# Design review: an antibody Fv against the DCD domain of soybean NRP-A

The starting design was an antibody Fv modelled against the DCD domain of DCD domain-containing protein NRP-A from Glycine max. It sat on a largely loop-built surface, using all three heavy-chain CDRs along with CDR-L1 and CDR-L3.

Target sequence: ETIGGYIFVCNNDTMAENLQRQLFGLPPRYRDSVRTITPGLPIFLYNYSTHQLHGIFEAASFGGSNIDPTAWEDKKCPGESRFPAQVQVITRKVCEPLEEDSFRPILHHYDGPKFRLELSVPEALSLLDIFAN

Starting design: VH: QVQLVQSGAEVKKPGASVKVSCKGSGYTFSDYDLHWVRQAPGQRLEWIGEILPDLGIKKYNQKFKGRVTLTVDISASTAYMELSSLRSEDTAVYYCARDKNEDDGNNLDIWGQGTLVTVSS VL: DVVMTQSPLSLPVTPGEPASISCRSSQSRLSSNASKFLNWYLQKPGQSPQLLIYGGSKRFSGVPDRFSGSGSGTDFTLKISRVEAEDVGVYYCMQATRYSSTFGQGTKVEIK

Modelled complex:
Amino acid sequence: ETIGGYIFVCNNDTMAENLQRQLFGLPPRYRDSVRTITPGLPIFLYNYSTHQLHGIFEAASFGGSNIDPTAWEDKKCPGESRFPAQVQVITRKVCEPLEEDSFRPILHHYDGPKFRLELSVPEALSLLDIFAN
Amino acid sequence: QVQLVQSGAEVKKPGASVKVSCKGSGYTFSDYDLHWVRQAPGQRLEWIGEILPDLGIKKYNQKFKGRVTLTVDISASTAYMELSSLRSEDTAVYYCARDKNEDDGNNLDIWGQGTLVTVSS
Amino acid sequence: DVVMTQSPLSLPVTPGEPASISCRSSQSRLSSNASKFLNWYLQKPGQSPQLLIYGGSKRFSGVPDRFSGSGSGTDFTLKISRVEAEDVGVYYCMQATRYSSTFGQGTKVEIK
């Protein structure tokens, strides 16, 4: 495996759909990184409205493009998902969400303005440890 | 030829609102984050905020205390910045700028021509 | 809140001579990677800003190699090895953080 985990992003308006579909999706620019996801990989969901990280999920599929092309379908472009970089997920363990201040120190690349979605193996393991407490 | 073209100059009274548009061309608009920066006469550049068109994520400089709203119309390749409750101190040139989205920084590679907003009684 | 302090604020130069501009960030302990998010911009008279250096030291496409950026920790420097007439304008450093981006005061470079 080339990565240790992956974080998908949602807001208060989209979080329920991610969970109901058991499918996480990101915009087209993330296709290549999402394709590195393999079954069993730890997956997390960050809600940028609440600044909370949700987990623990895991990949139930390889990451891919348009696994469900009707998910988040653009009304003006039928058959095209607005978030085509997708992975099917299952819940590994229902945990209390983490506040940003509790997980940020573990994720060394969070010093900058952009939210990095790929996790190294040490970063993923550290997140799993925090969730377990 | 990648470019950002902004709406024309505005003259407003204190207490009014202004909405500046920024149209991108020559690239896929939704693939790049967009920032707004202003420059009051004789002053430094001041970051206002950013919007990620594809995710709808917005970040704002707290200095504006909820007076700024950023929106996008992806189908028109156009971003908007609305500033409400205008004060004379808001007189500035307002720029939109594209983020090249490399190296996880805010690397503003293409700038609009600027829109002068004048707030006077 | 990050504060960016540039010096000098005014820099008269003779064409062909080197120039050096300093930028200091108040964000020292929380940003071991601060140089990765430090940019330099040039605003020529009457123009919009243009990106010169990103990632602390990477020249943007089309920027002449007489421009170089360096620095670490809280102290950053932009150097122009041989100033040309077209280099006049105001130079800004900018520090990006998770929450915001902050510009320095600017350094006005002009020909003596």

The structures and binding effects described here are plausible computed guesses, and none was measured. Residues are numbered sequentially along each chain, without an antibody numbering scheme.

Acidic heavy-chain residues met basic target residues: D33 and D54 paired with target R29; D33, E50 and D99 with target K114; and D104 with target R116. Heavy-chain L55 and I57 lay against target P27 and Y48, respectively. Heavy-chain N106 and light-chain F37 and A96 gathered around target P113, while light-chain R98 formed a salt bridge with target E100.

Each trial edited the template, meaning the best design up to that point, and was compared with it.

## Trial 1: heavy-chain D31Y, L55F, D104E and G105S

For the binder carrying these edits, predicted association was strongly disfavored relative to the template. Heavy-chain L55 had rested on target P27 and heavy-chain D104 had paired with target R116, while the other two positions only grazed the target. Every edit added bulk, but the variant could not be placed reliably, so the cause stayed unknown.

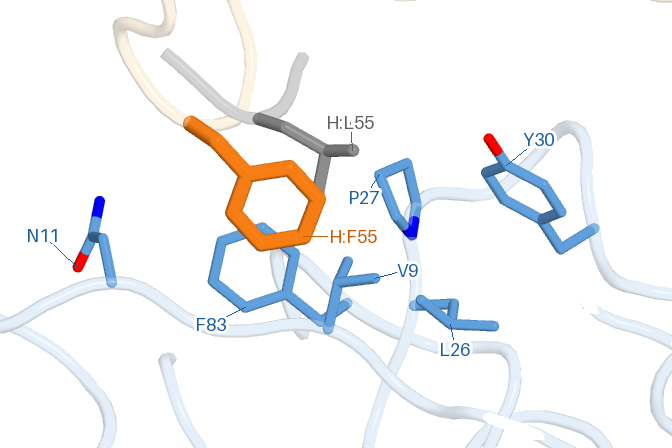
Heavy-chain L55F near target V9, L26, P27 and F83, with the old side chain gray, the new one orange and target residues blue. Here and below, any dashes link polar atoms that lie close in one sampled model; some don't hold up in repeat predictions, and the text doesn't count them.

## Trial 2: heavy-chain I57W, K59I, D104I and N106V

This variant was expected to bind far more weakly than the template, and it had no dependable pose. Heavy-chain K59 had hydrogen-bonded to the target P113 backbone, while heavy-chain D104 and N106 had made polar contacts with target R116 and K114. Isoleucine and valine side chains cannot supply these, a plausible cost, though the large tryptophan beside target Y48 may also have contributed.

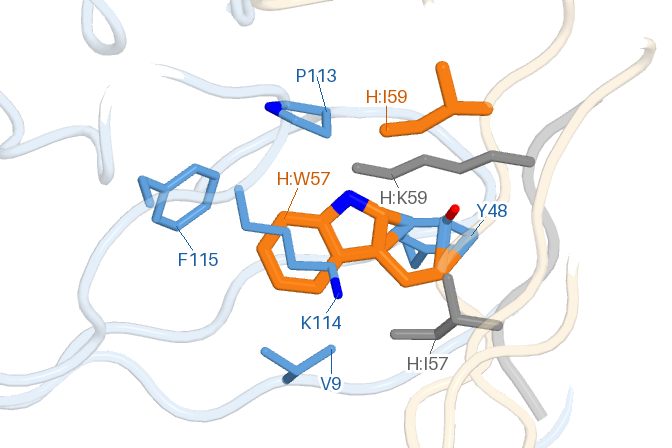
Heavy-chain I57W and K59I with target Y48, P113 and K114.

## Trial 3: heavy-chain D31Y, D54M and N101Q; light-chain F37H

With these edits, engagement was predicted to be impaired. The binder took a different pose, with heavy-chain Y31 against target W72, D74, R82 and F83, and heavy-chain Q101 against target P28. Heavy-chain M54 met target T14 and F83 in place of the aspartate's salt bridge to target R29. Light-chain H37 lost the phenylalanine's hold on target G112 and P113. The new contacts apparently did not repay those given up.

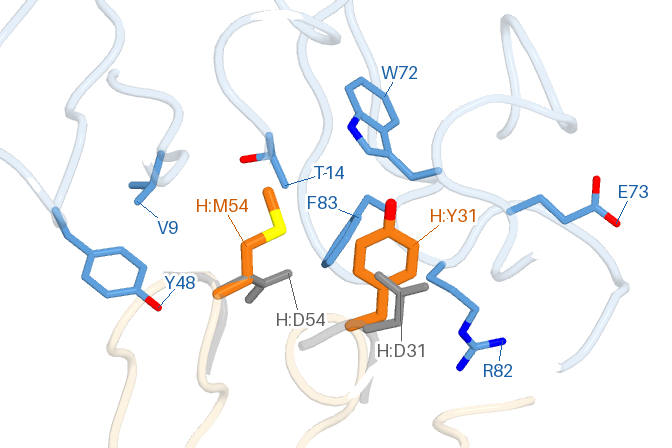
Heavy-chain D54M and D31Y with target T14, W72, R82 and F83, the old binder laid onto the new pose.

## Trial 4: heavy-chain L55F and D104E

Predicted association for this pair was on par with the template. Heavy-chain F55 reached beyond target P27 to V9 and F83, and the longer heavy-chain E104 kept the bridge to target R116 while adding a hydrogen bond to target H109. However, heavy-chain D33 lost its bridges to target R29 and K114, perhaps cancelling the gains. The starting design remained the template.

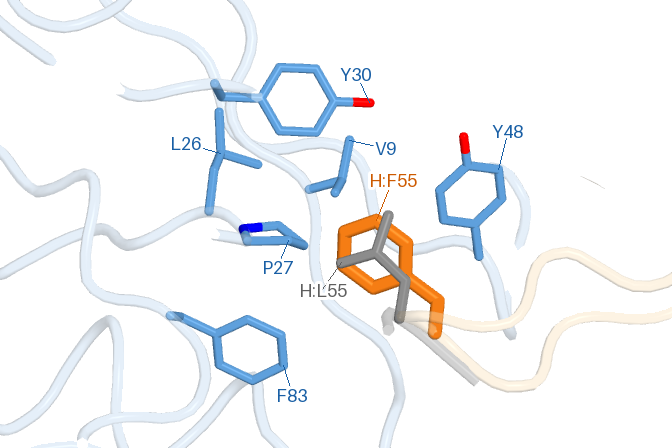
Heavy-chain L55F with target V9, P27, Y48 and F83.

## Trial 5: heavy-chain D31Y, L52R, L55F and D104E

This variant was expected to bind more tightly, and it became the template. Heavy-chain Y31 lay against target P28 and R29, where aspartate had only brushed R29. The ring of heavy-chain F55 covered target V9, L26, P27, Y48 and F83, a hydrophobic patch suited to it, and heavy-chain E104 retained the bridge to target R116.

Comparison with trial 4 pointed to D31Y, L52R or both as the difference. Heavy-chain R52 sat near the likewise positive target R29, so its contacts offered no obvious benefit.

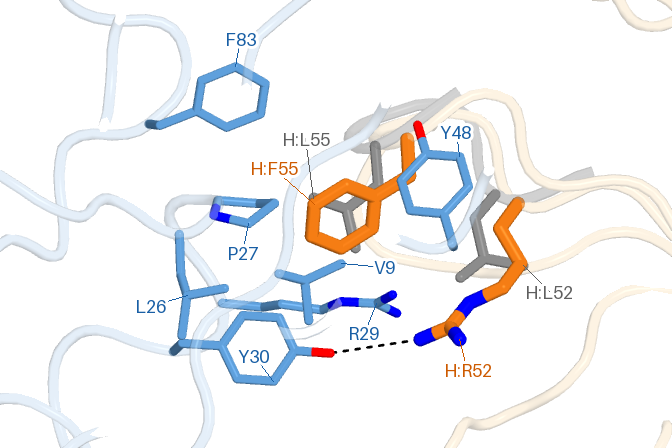
Heavy-chain L55F and L52R with target V9, L26, P27, R29 and Y48.

## Trial 6: heavy-chain E104P; light-chain L30V

Once the binder took on these edits, its predicted engagement was severely impaired, and no trustworthy pose emerged. Proline removed the charge that had paired with target R116 and may have distorted CDR-H3. Light-chain L30 had only skimmed target D111, but its share could not be separated.

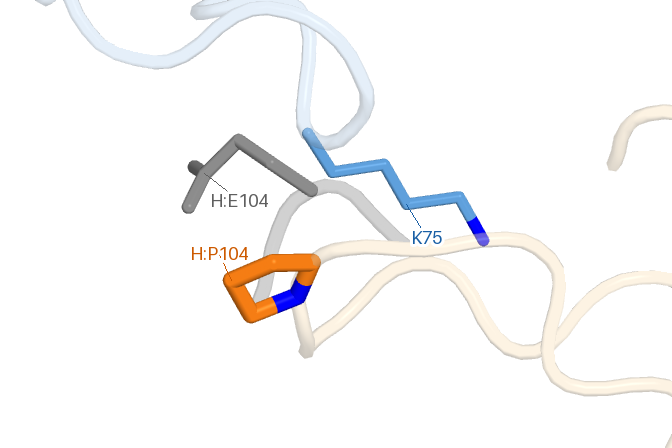
Heavy-chain E104P with target K75, the old binder laid onto the new pose.

## Trial 7: light-chain A96K and R98H

For this binder, computed association was heavily disfavored. The small light-chain A96 had fitted against target P113, and light-chain R98 had bridged target E100 and D101. Lysine may have crowded the first site, and a shorter, mostly neutral histidine would serve the acids poorly. The pose was too uncertain to check either idea.

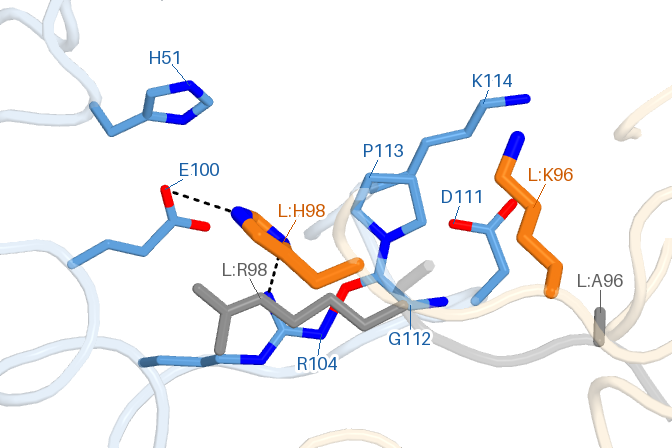
Light-chain R98H and A96K with target E100, R104, G112 and P113.

## Trial 8: heavy-chain N106A; light-chain T97W

Much weaker binding than the template's was expected of this variant, which could not be positioned with confidence. Alanine removed the amide of heavy-chain N106, which had touched target P113 and hydrogen-bonded to target K114. Tryptophan added a large ring where light-chain T97 had lightly met target D111 to P113. Either could have upset the fit around that loop.

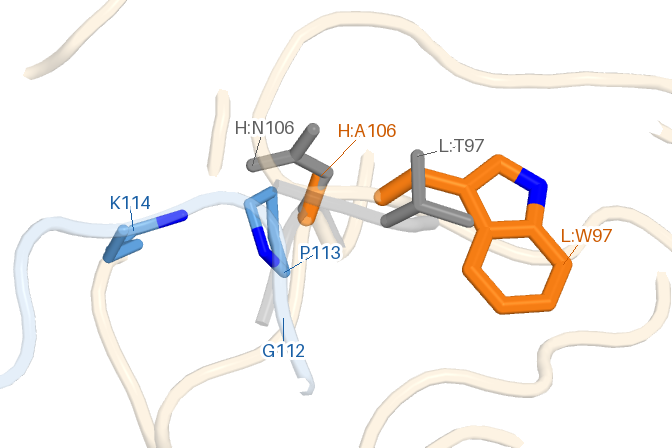
Heavy-chain N106A and light-chain T97W with target G112, P113 and K114, the old binder laid onto the new pose.

## Trial 9: heavy-chain P53I and G105S

With this pair, engagement was predicted to be enhanced, and both edits entered the template. The contacts did not explain the gain. Heavy-chain position 53 had no lasting target contact before or after, and heavy-chain S105 merely brushed target P113, whereas glycine had made a backbone hydrogen bond to target K114. A change in loop shape was possible, since proline and glycine both strongly affect the backbone.

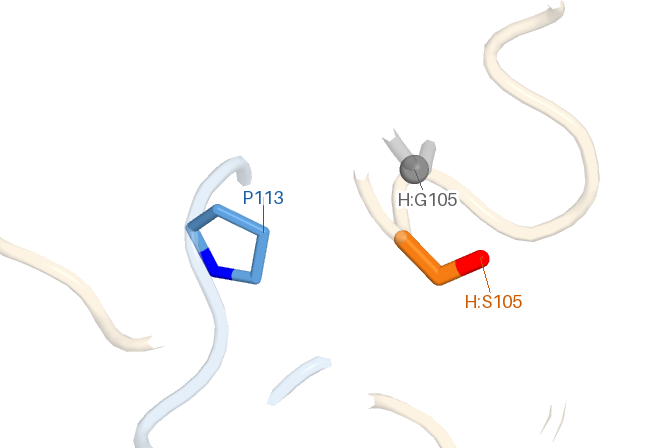
Heavy-chain G105S with target P113.

## Trial 10: light-chain F60L and S100T

For the binder carrying these edits, modelled association was strongly disfavored. Neither position held the target steadily in either form. Elsewhere, heavy-chain D33 and E50 lost their bridges to target R29 and K114, respectively, although heavy-chain R52 gained a hydrogen bond to target Y48. The harm was presumably indirect, through altered seating of the Fv.

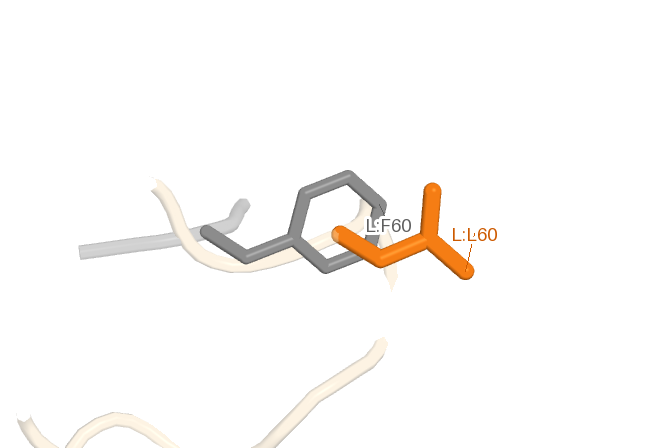
Light-chain F60L, with no target residue close enough to be drawn.

## Trial 11: heavy-chain F55N; light-chain R98K

This variant was expected to bind much more weakly than the template, and its placement was unresolved. Heavy-chain F55 had covered target V9, L26, P27 and Y30, a poor setting for a small polar asparagine. Lysine kept the charge of light-chain R98 but lacked the broad guanidinium group that had spanned target E100 and D101. Neither edit could be singled out.

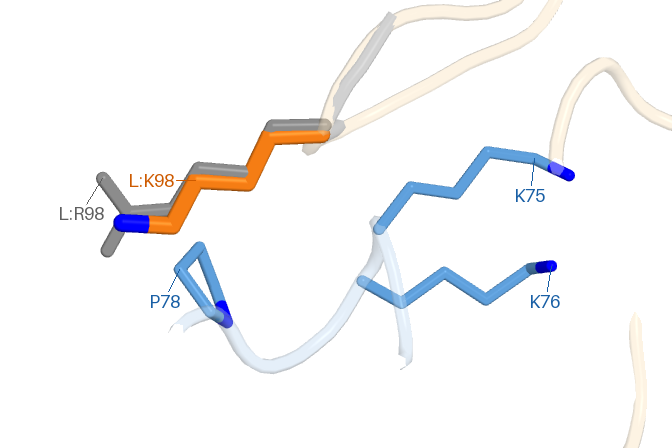
Light-chain R98K with target K75, K76 and P78, the old binder laid onto the new pose.

## Trial 12: heavy-chain R52Q and E104D

After these edits, predicted engagement was impaired. Glutamine relieved the like-charge pairing of heavy-chain R52 with target R29 and K114, but gave up most of its contact with K114. The shorter heavy-chain D104 hydrogen-bonded to target H109 and still touched target R116, though without the salt bridge. Either loss could have outweighed the reduced repulsion.

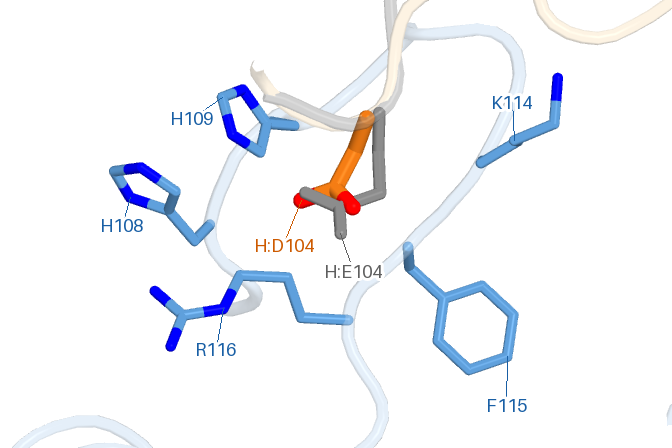
Heavy-chain E104D with target H109, K114 and R116.

## Trial 13: light-chain S100T and S101N

Predicted association for this binder was slightly favored over the template, and both edits were carried forward. Neither CDR-L3 position made a persistent target contact before or after, leaving the small gain unexplained. Because S100T also appeared in trial 10, light-chain F60L became the likelier source of that loss.

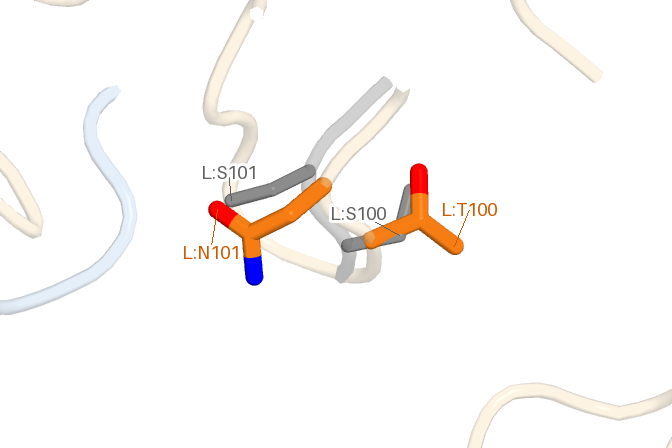
Light-chain S100T and S101N, with no target residue near enough to be drawn.

## Trial 14: heavy-chain R52A; light-chain R98K

Compared with the template, this variant was expected to bind far more weakly. Heavy-chain A52 no longer reached target K114, and light-chain K98 bridged target E100 but not D101. Heavy-chain D33 also lost its bridge to target R29, and heavy-chain K59 its hydrogen bond to target P113. Shortening the two arginines together seemed to loosen contacts beyond their own.

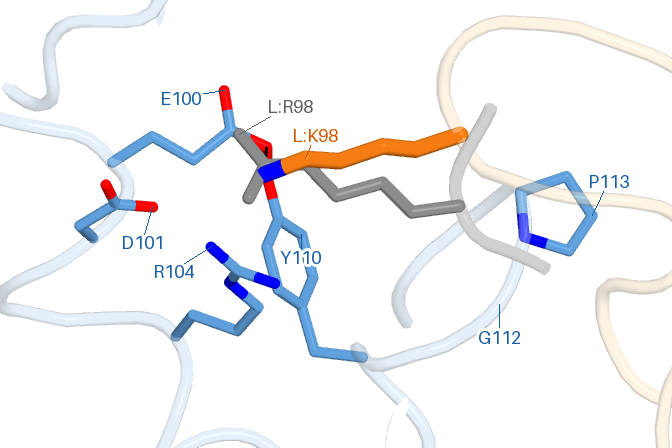
Light-chain R98K with target E100, D101, R104 and P113.

## Trial 15: heavy-chain Y31D and E104D

With these reversions, engagement was predicted to be preserved, and the template stayed unchanged. Heavy-chain D31 lacked the ring's contact with target P28 but kept the backbone hydrogen bond to target R29. Heavy-chain D104 bridged target R116 and hydrogen-bonded to target H109. Both positions thus seemed to tolerate their original residues, making heavy-chain R52Q the stronger suspect in trial 12.

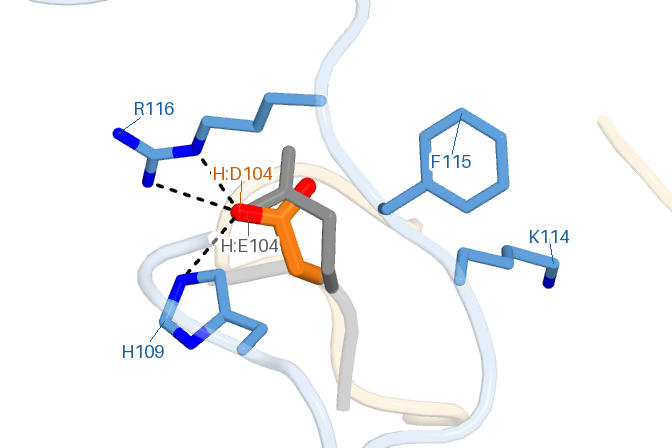
Heavy-chain E104D with target H109, K114, F115 and R116.

## Trial 16: heavy-chain F55E and N101W

For the binder bearing this pair, computed association was strongly disfavored, and no reliable pose was found. Glutamate put a charge where heavy-chain F55 had covered target V9, L26, P27 and Y30, which would be costly to bury. Tryptophan may also have been too large for heavy-chain position 101, previously in faint contact with target K114.

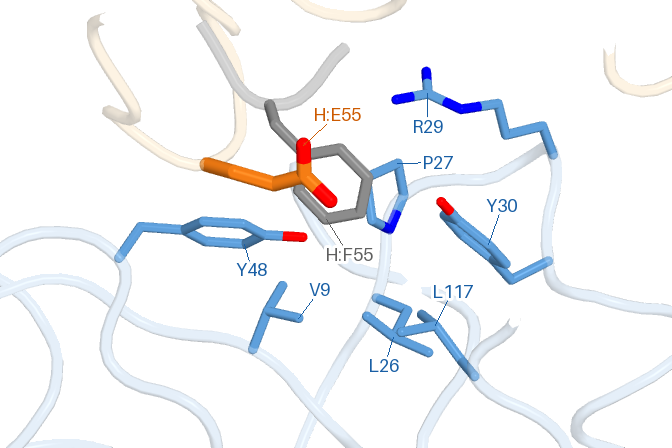
Heavy-chain F55E with target V9, L26, P27 and Y30.

## Trial 17: heavy-chain Y31D, R52L, F55L and E104D

This variant was expected to bind much more weakly than the template. Heavy-chain L55 still touched target P27 and Y30 but fell short of V9 and L26, while heavy-chain L52 stayed against target K114. Heavy-chain D31 and D104 kept their links to target R29 and R116. Those two reversions had been tolerated in trial 15, so the loss probably came from R52L, F55L or both.

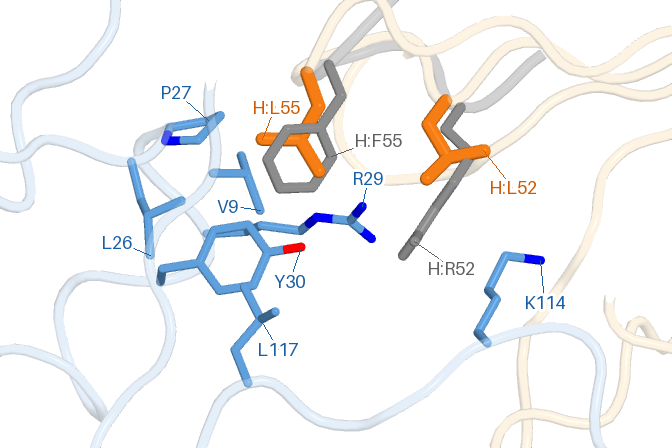
Heavy-chain F55L and R52L with target V9, L26, P27, Y30 and K114.

## Trial 18: light-chain S31G and R98P

When the binder took on these edits, predicted engagement was greatly impaired. Light-chain S31 had nestled against target Y110 and D111, whereas glycine offered only a backbone hydrogen bond to D111. Light-chain P98 touched target R104, D111 and G112 but had no charge for target E100 and D101. Heavy-chain E104 lost its bridge to target R116 as well, so missing charge pairs were a likely cost.

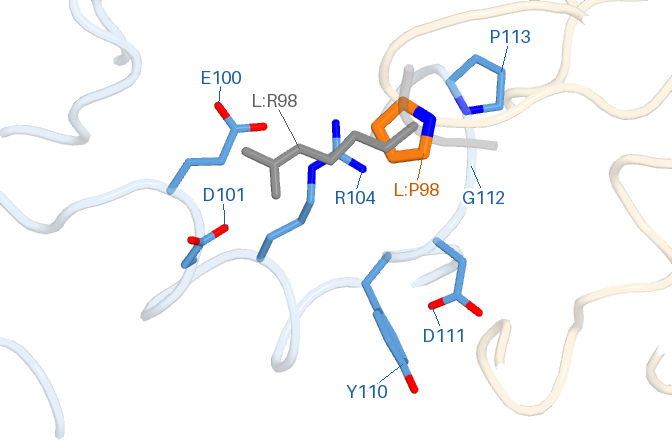
Light-chain R98P with target E100, D101, R104, D111 and G112.

## Trial 19: heavy-chain N101D; light-chain R98K

For this binder, predicted association was strongly disfavored relative to the template. Heavy-chain D101 formed bridges to target R29 and K114, where asparagine had hardly made contact, but heavy-chain E50 lost its own bridge to target K114. The added acid may simply have competed with an existing one. Light-chain K98 paired with target D101 but not E100, again suggesting that lysine could not span both.

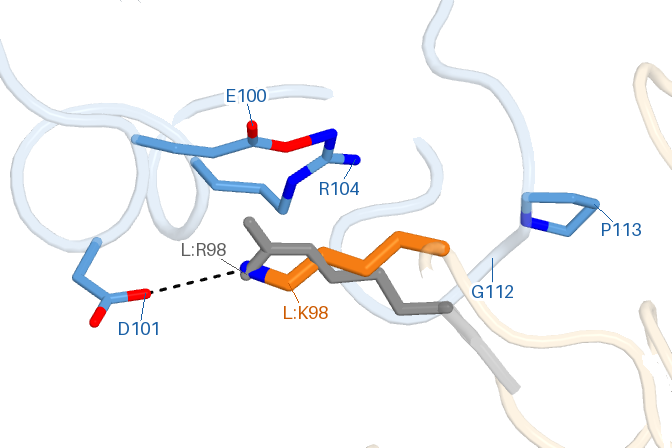
Light-chain R98K with target E100, D101, R104 and G112.

## The final design

The best design was the template established in trial 13, predicted to bind far better than the start. It carried heavy-chain D31Y, L52R, P53I, L55F, D104E and G105S, with light-chain S100T and S101N.

Final design: VH: QVQLVQSGAEVKKPGASVKVSCKGSGYTFSYYDLHWVRQAPGQRLEWIGEIRIDFGIKKYNQKFKGRVTLTVDISASTAYMELSSLRSEDTAVYYCARDKNEDESNNLDIWGQGTLVTVSS VL: DVVMTQSPLSLPVTPGEPASISCRSSQSRLSSNASKFLNWYLQKPGQSPQLLIYGGSKRFSGVPDRFSGSGSGTDFTLKISRVEAEDVGVYYCMQATRYTNTFGQGTKVEIK

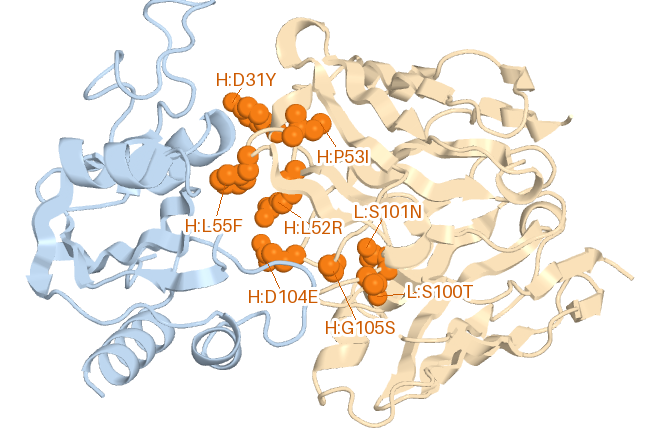
The final complex, with the target pale blue, the binder pale orange and side chains that differ from the start as orange spheres.

## What this target wants from a binder

The predictions favored acids facing the target's basic residues: heavy-chain D33, E50, D54 and D99 around target R29 and K114, and either glutamate or aspartate at heavy-chain 104 for target R116. They also favored phenylalanine at heavy-chain 55 over target V9, L26 and P27, arginine at light-chain 98 across target E100 and D101, and arginine at heavy-chain 52 despite its positive neighbors. Once these three were in place, every variant replacing one fared worse, although always alongside other edits.

Heavy-chain 31 accepted tyrosine or aspartate. Around target P113, the predictions supported keeping heavy-chain N106 and light-chain F37, A96 and T97. Heavy-chain I53 and S105 were favored as a pair, as were light-chain T100 and N101 more slightly, with little direct contact.

The predictions argued against polar residues on the hydrophobic patch, uncharged residues opposite target R116, added light-chain bulk beside target P113, and even lysine in place of light-chain R98. New contacts alone were a poor guide, since several variants gained them while losing established salt bridges and were predicted to bind no better.